Mutations in a minibinder against a bacterial MmcQ-like protein

The binder covers a surface of the MmcQ-like protein formed mainly by strands and loops, where lysines and an arginine lie beside exposed aromatic side chains. The 80-residue minibinder meets it chiefly through helices 2 and 4. All structures and outcomes here are computed predictions, and experiments could show otherwise.

Target sequence: MDFQQLRRYCLAKPGAIEDFPFGDDTHVIKVGGKMFALLTEKEQIPHISLKGEPEFSELLRAQYDAVKPGYHLNKRHWNTAEMDGSLPEEEVKGWIDLSYQLVVKGLKKAVRDELLM

Starting binder: QMSAKEIVEELARRLDEIEKLDEDSDDADDLYEDLNAFVVRQGFTREILREAKATGDEELEEFLLSFAEMFGLFEEVEAE

Computed backbone of the complex, before any changes:
Amino acid sequence: MDFQQLRRYCLAKPGAIEDFPFGDDTHVIKVGGKMFALLTEKEQIPHISLKGEPEFSELLRAQYDAVKPGYHLNKRHWNTAEMDGSLPEEEVKGWIDLSYQLVVKGLKKAVRDELLM
Amino acid sequence: QMSAKEIVEELARRLDEIEKLDEDSDDADDLYEDLNAFVVRQGFTREILREAKATGDEELEEFLLSFAEMFGLFEEVEAE
């Protein structure tokens, strides 16, 4: 997946909005005011940071060399995937889905209910 | 303007505050977002990384190295 494909997939999630708290080069995708994906591109290689359950995040890092801890974030939950062509596209989509679901699950009920309206 | 030492001290303080939160707290992600924005606003430099290494604070150094890698800053500074 290229940068725009990743960006569009993230923004297709219900209630997803794009923000730029770190400047124009880093796209932060939020739901209910909370980050679920961070996207940047270096030398035409996309990097995506995603939230996961700690055990799942650890499993991905052990399985894929292109997946590293998001040490600039909460490293228990956050990984950064380098989209260098080694990662299966359908799995990356699943990781985005899981990050979104995890973040939505953590929202206050009122915020979550507003999303589903 | 903040010196490299002052920036590093502020980063360490904020990371300590985050560490005191419940690890499942929604607030942790917000504080990390604010922390990343703070570093971007100050401008990442080799001097900041050098100051961080001098403290011996491994979490602070890991944070800054990951930040530099994510935004492609460390290699550009080192290439000279």

1. The mutant combining E23->G, D30->E, V40->E and F67->Y comes out behind the starting design in the prediction. Originally, binder E23 and D30 form salt bridges with target R76 and K34, V40 rests on target F22, and F67 grazes target H72. The mutant cannot be placed reliably, but a carboxylate may suit the nonpolar F22 ring poorly.

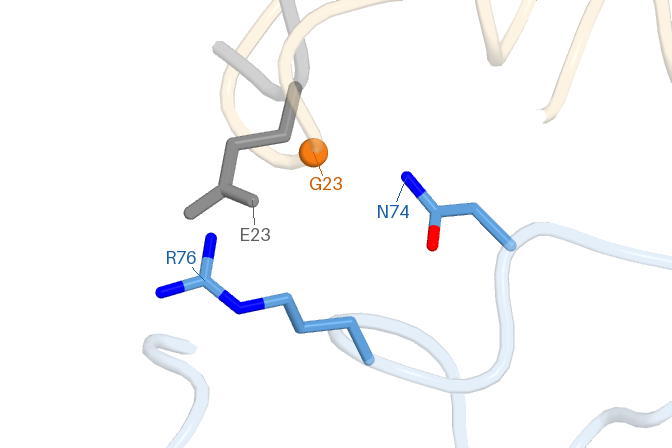
E23->G near target N74 and R76, with the old side chain gray, the new one orange and target residues blue. Each close-up shows one of several predicted models, with close polar atoms joined by dashes; the text counts only contacts that most of the models share.

2. Together, A28->E, E33->G and E62->R are predicted to impair binding. They remove the acids that pair with target K30 and K75 and add one near target N74. The new pose is uncertain; lost charge pairing and a glycine within helix 2 are plausible costs.

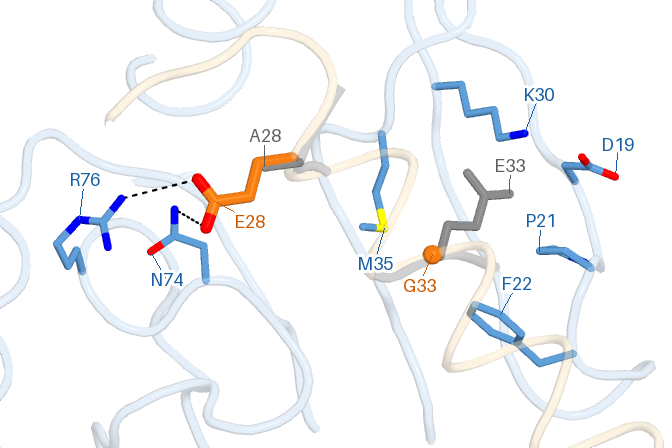
E33->G and A28->E with target F22, K30, M35 and N74.

3. With E23->M, A28->V, Y32->N and F67->Q, the prediction falls far behind. No dependable pose emerges. Methionine cannot keep the salt bridge to target R76, and asparagine is probably too small to replace the tyrosine ring against target H72, L73 and N74.

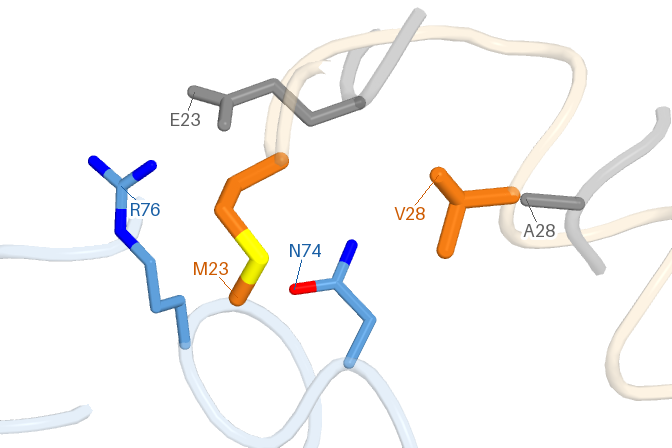
E23->M and A28->V beside target N74 and R76.

4. D29->P alone is predicted to impair binding greatly. In helix 2, binder D29 pairs with target K51 and hydrogen-bonds to target W78. The mutant's position is unresolved, but proline can supply neither interaction and may also distort the helix.

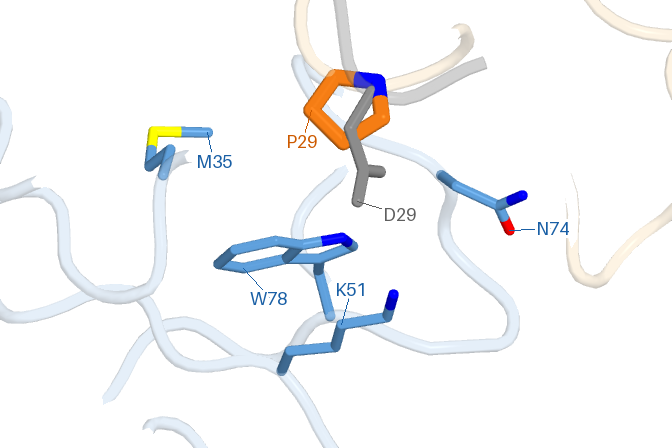
D29->P with target K51 and W78.

5. T45->S leaves predicted binding about the same and is not kept. Neither side chain at this loop position makes steady contact with the target.

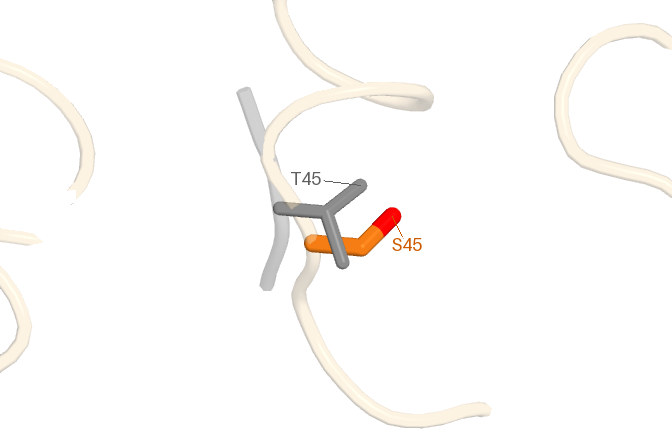
T45->S, with no target residue close enough to draw.

6. The combination of E23->Q, D29->E and E62->F comes out far behind in the prediction. The charges facing target R76 and K75 disappear, and the longer acid at binder position 29 may fit poorly against target K51 and W78. Without a reliable pose, these explanations remain tentative.

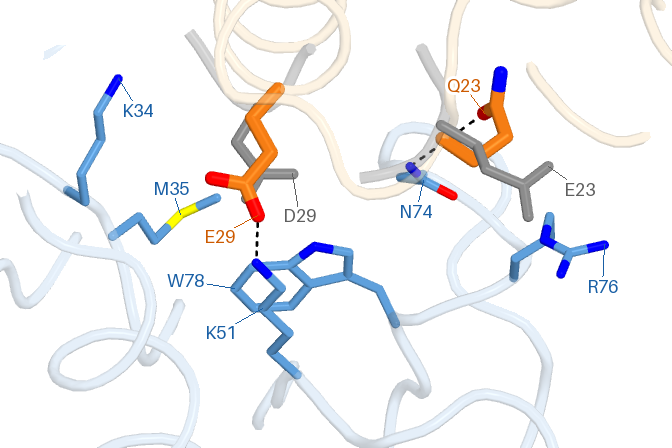
D29->E and E23->Q with target K51, R76 and W78.

7. D26->E, D29->L and Y32->S, all in helix 2, are predicted to impair binding. Binder D26 only brushes target G106, so the likelier costs are the lost acid at target K51 and the lost ring against target H72, L73 and N74. The new contacts are uncertain.

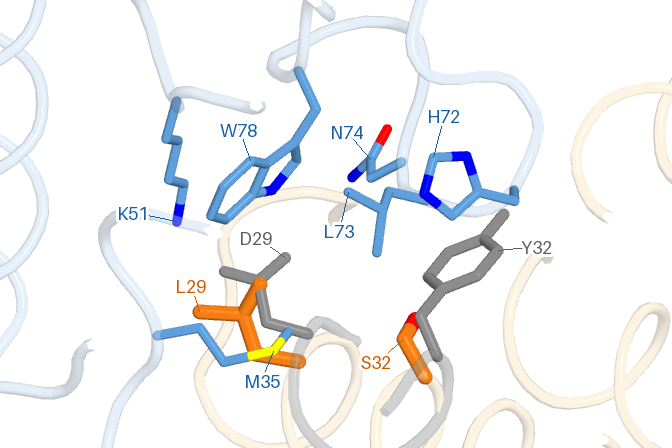
D29->L and Y32->S, overlaid on the earlier pose, with target K51, H72, L73 and W78.

8. A mutant with E23->A, A37->N and F63->A comes out behind in the prediction. The original residues touch target R76, F22 and H72, respectively. Its placement is doubtful, but a polar group beside F22 or the missing ring at H72 could weaken the fit.

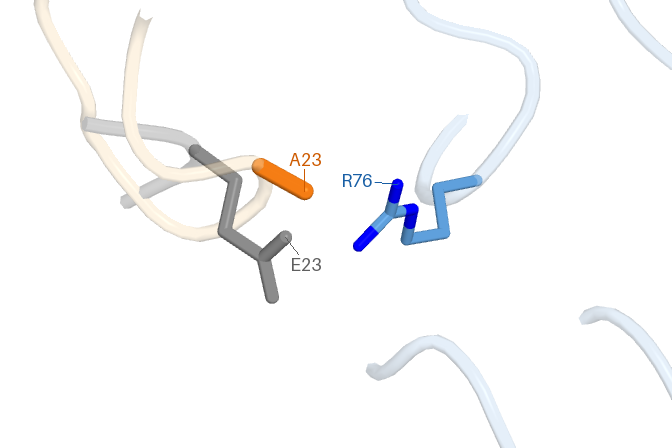
E23->A beside target R76.

9. E23->A, A28->V, V40->A and F71->N are predicted to improve binding greatly, and all are carried into the best design so far. Binder A23 gives up the salt bridge to target R76 but hydrogen-bonds through its backbone to target N74, against which V28 now packs. Binder A40 still touches target F22. Binder N71 trades aromatic packing for a hydrogen bond to target T26, and the neighbouring M70 backbone bonds to target T26 and T40. These bonds may seat helix 4 better, although no single mutation can be credited.

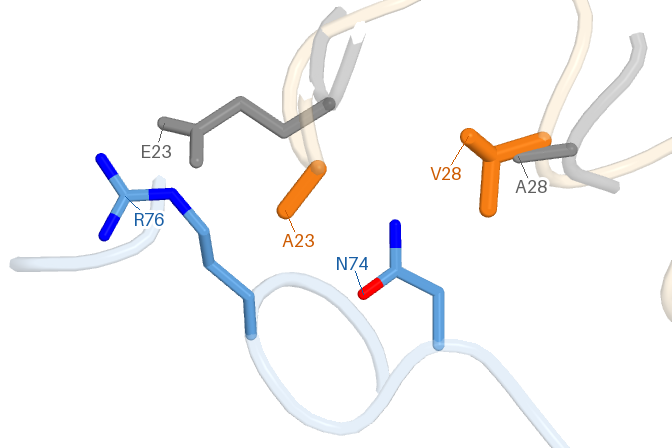
E23->A and A28->V with target N74 and R76.

10. Adding D26->N, D30->Y, N71->Q and E78->R puts the prediction behind the best design so far. Binder N26 gains a hydrogen bond to the target G106 backbone, Q71 keeps the bond to target T26, and R78 makes no steady contact. Binder Y30 still touches target K34, but the salt bridge is gone, which may explain the decline.

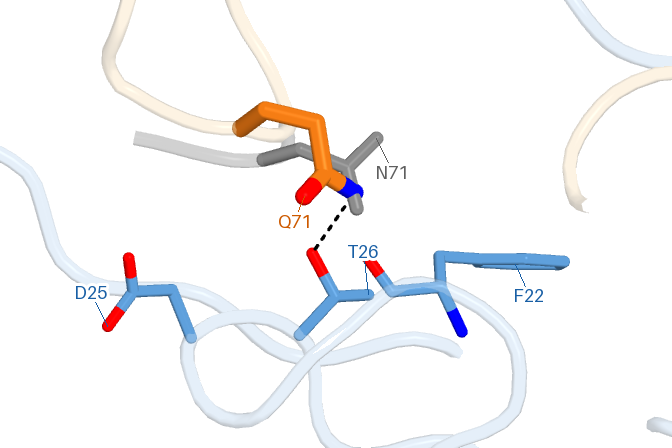
N71->Q with target F22, D25 and T26.

11. A23->S, D24->P and N71->V are predicted to impair binding severely. The binder loop loses its hold on target N74, R76 and H77, including the salt bridge and hydrogen bond made by D24. Valine cannot replace the side-chain hydrogen bond to target T26. The binder shifts, perhaps because both regions loosen together.

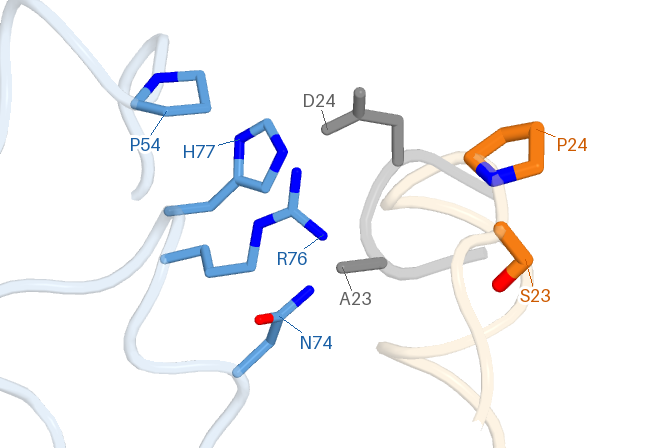
D24->P and A23->S with target N74, R76 and H77.

12. The mutant carrying N36->G, F63->W and M70->F comes out ahead in the prediction and becomes the best design so far. Binder position 36 loses its hydrogen bond to the target H72 backbone, but W63 supplies one. Binder F70 lacks methionine's backbone hydrogen bonds yet lies against target T26, L38, T40, H72 and T80, while binder F67 settles onto target F22 and H72. Fuller aromatic packing plausibly outweighs the losses.

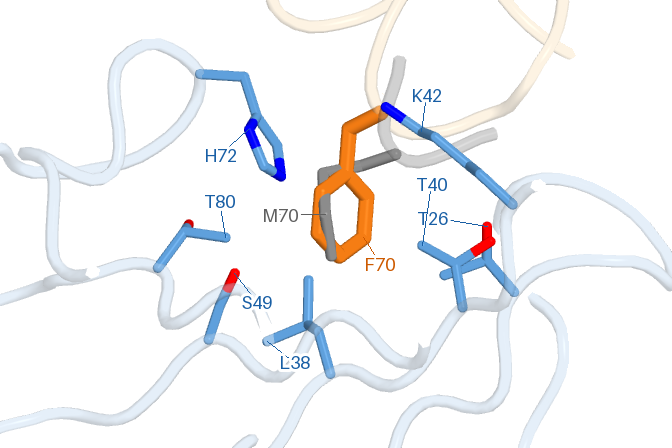
M70->F among target T26, L38, T40, H72 and T80.

13. V28->K, D29->M, A40->M and F70->Y leave the design far behind in the prediction. The pose is unreliable, so the new fit at target N74 and F22 is unknown. The acid serving target K51 and W78 is again missing, and the tyrosine hydroxyl may be hard to accommodate near target L38.

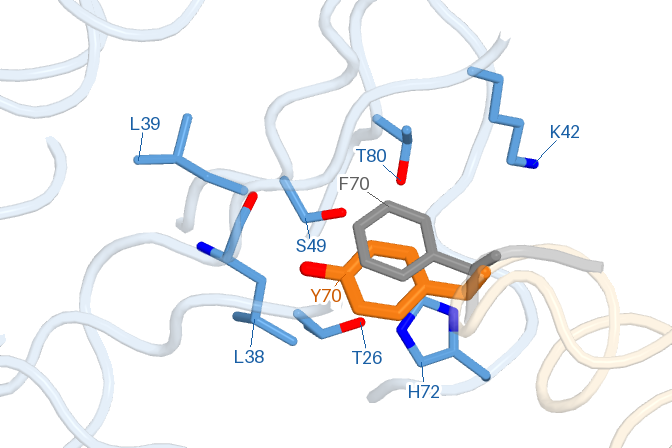
F70->Y, overlaid on the earlier pose, with target T26, L38, H72 and T80.

14. For D26->G, D29->N, D30->E and F67->Y, the prediction is sharply impaired binding. New contacts cannot be assigned. Helix 2 loses negative charge near target K34 and K51, a likely cost, while the binder ring lying against target F22 and H72 acquires a hydroxyl.

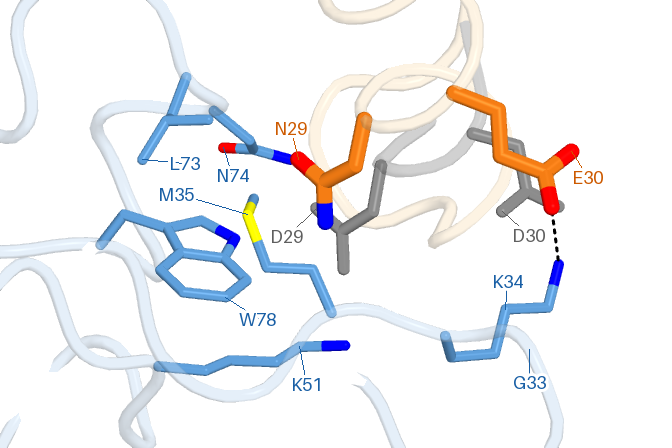
D29->N and D30->E with target K34, K51 and W78.

15. With D26->N, V28->I, A40->E and F70->I, the mutant comes out behind in the prediction. Binder N26 bonds to the target G106 backbone, and I28 stays against target N74. Binder I70 regains a backbone bond to target T40 but no longer reaches target T26, L38 or T80, and E40 brings charge against target F22. Either of these last two mutations could be responsible.

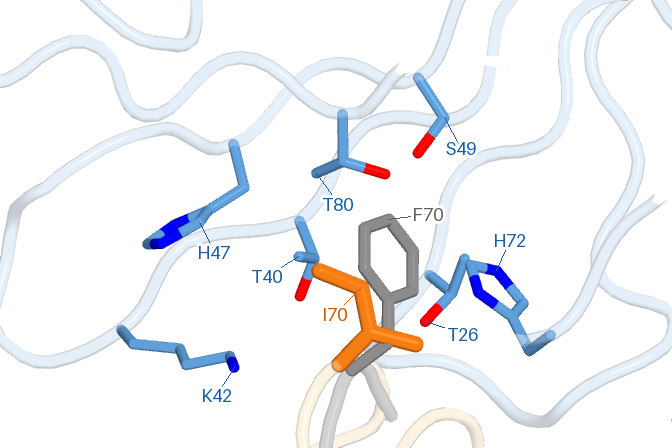
F70->I with target T26, T40, H47, H72 and T80.

16. E19->N comes out about level in the prediction and is not retained. This helix 1 position has no lasting target contact before or after.

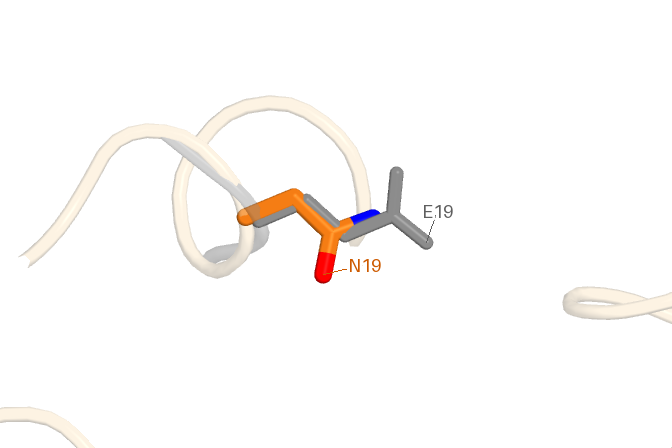
E19->N, with no target residue within drawing range.

17. S66->E is predicted to improve binding and joins the best design so far. On helix 4, glutamate preserves serine's contacts with target Y71 and H72 and adds a salt bridge to target K75, which binder E62 relinquishes. Binder E69 and F70 also gain contact with target Y71. Position 66 may offer an acid a better approach to that lysine.

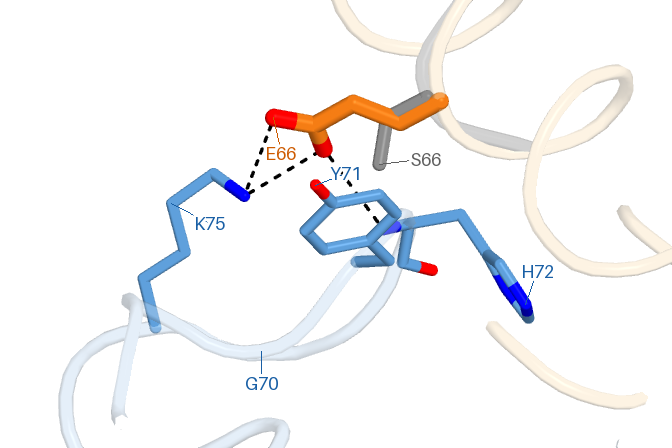
S66->E with target Y71, H72 and K75.

18. S25->D, L65->T and G72->V make little difference to predicted binding and are not kept. Binder positions 25 and 65 still have no steady target partner, and V72, in a loop, only skims target D25, T40, E41 and K42.

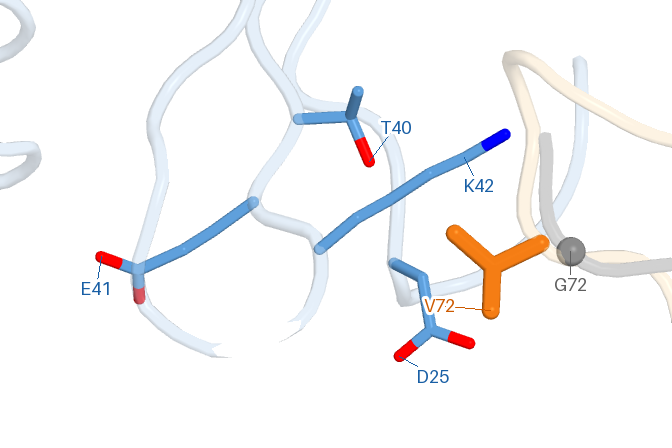
G72->V near target D25, T40, E41 and K42.

The best design overall is mutant 17, which comes out far ahead of the start in the prediction and has a confidently modelled interface. It carries E23->A, A28->V, N36->G, V40->A, F63->W, S66->E, M70->F and F71->N.

Final binder: QMSAKEIVEELARRLDEIEKLDADSDDVDDLYEDLGAFVARQGFTREILREAKATGDEELEEWLLEFAEFNGLFEEVEAE

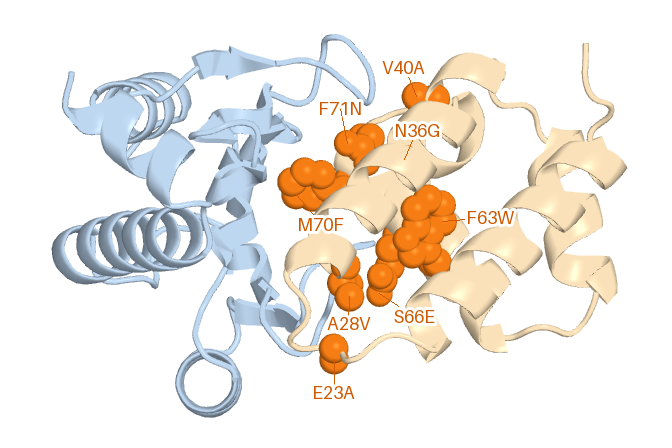
The final complex, with the target pale blue, the binder pale orange and side chains that differ from the start as orange spheres.

Against this target, the predictions favor acids facing the basic residues: binder D24, D29, D30, E33, E66 and E69 pair with target R76, K51, K34, K30, K75 and K42, respectively. Single mutations support D29 and E66 directly. The other preferences rest on modelled contacts and grouped mutations, and are less certain.

They also favor aromatic side chains, with binder W63, F67 and F70 around target H72, F70 extending over the strands, and Y32 against target L73 and N74. Compact nonpolar residues suit binder positions 23, 28 and 40, and asparagine at 71 offers a hydrogen bond to target T26. The predictions argue against replacing binder D29, since every mutant that does so falls behind. More tentatively, they disfavor proline in the binder loop facing target R76, charge against target F22, and smaller side chains or added hydroxyls in place of the interface's aromatic residues.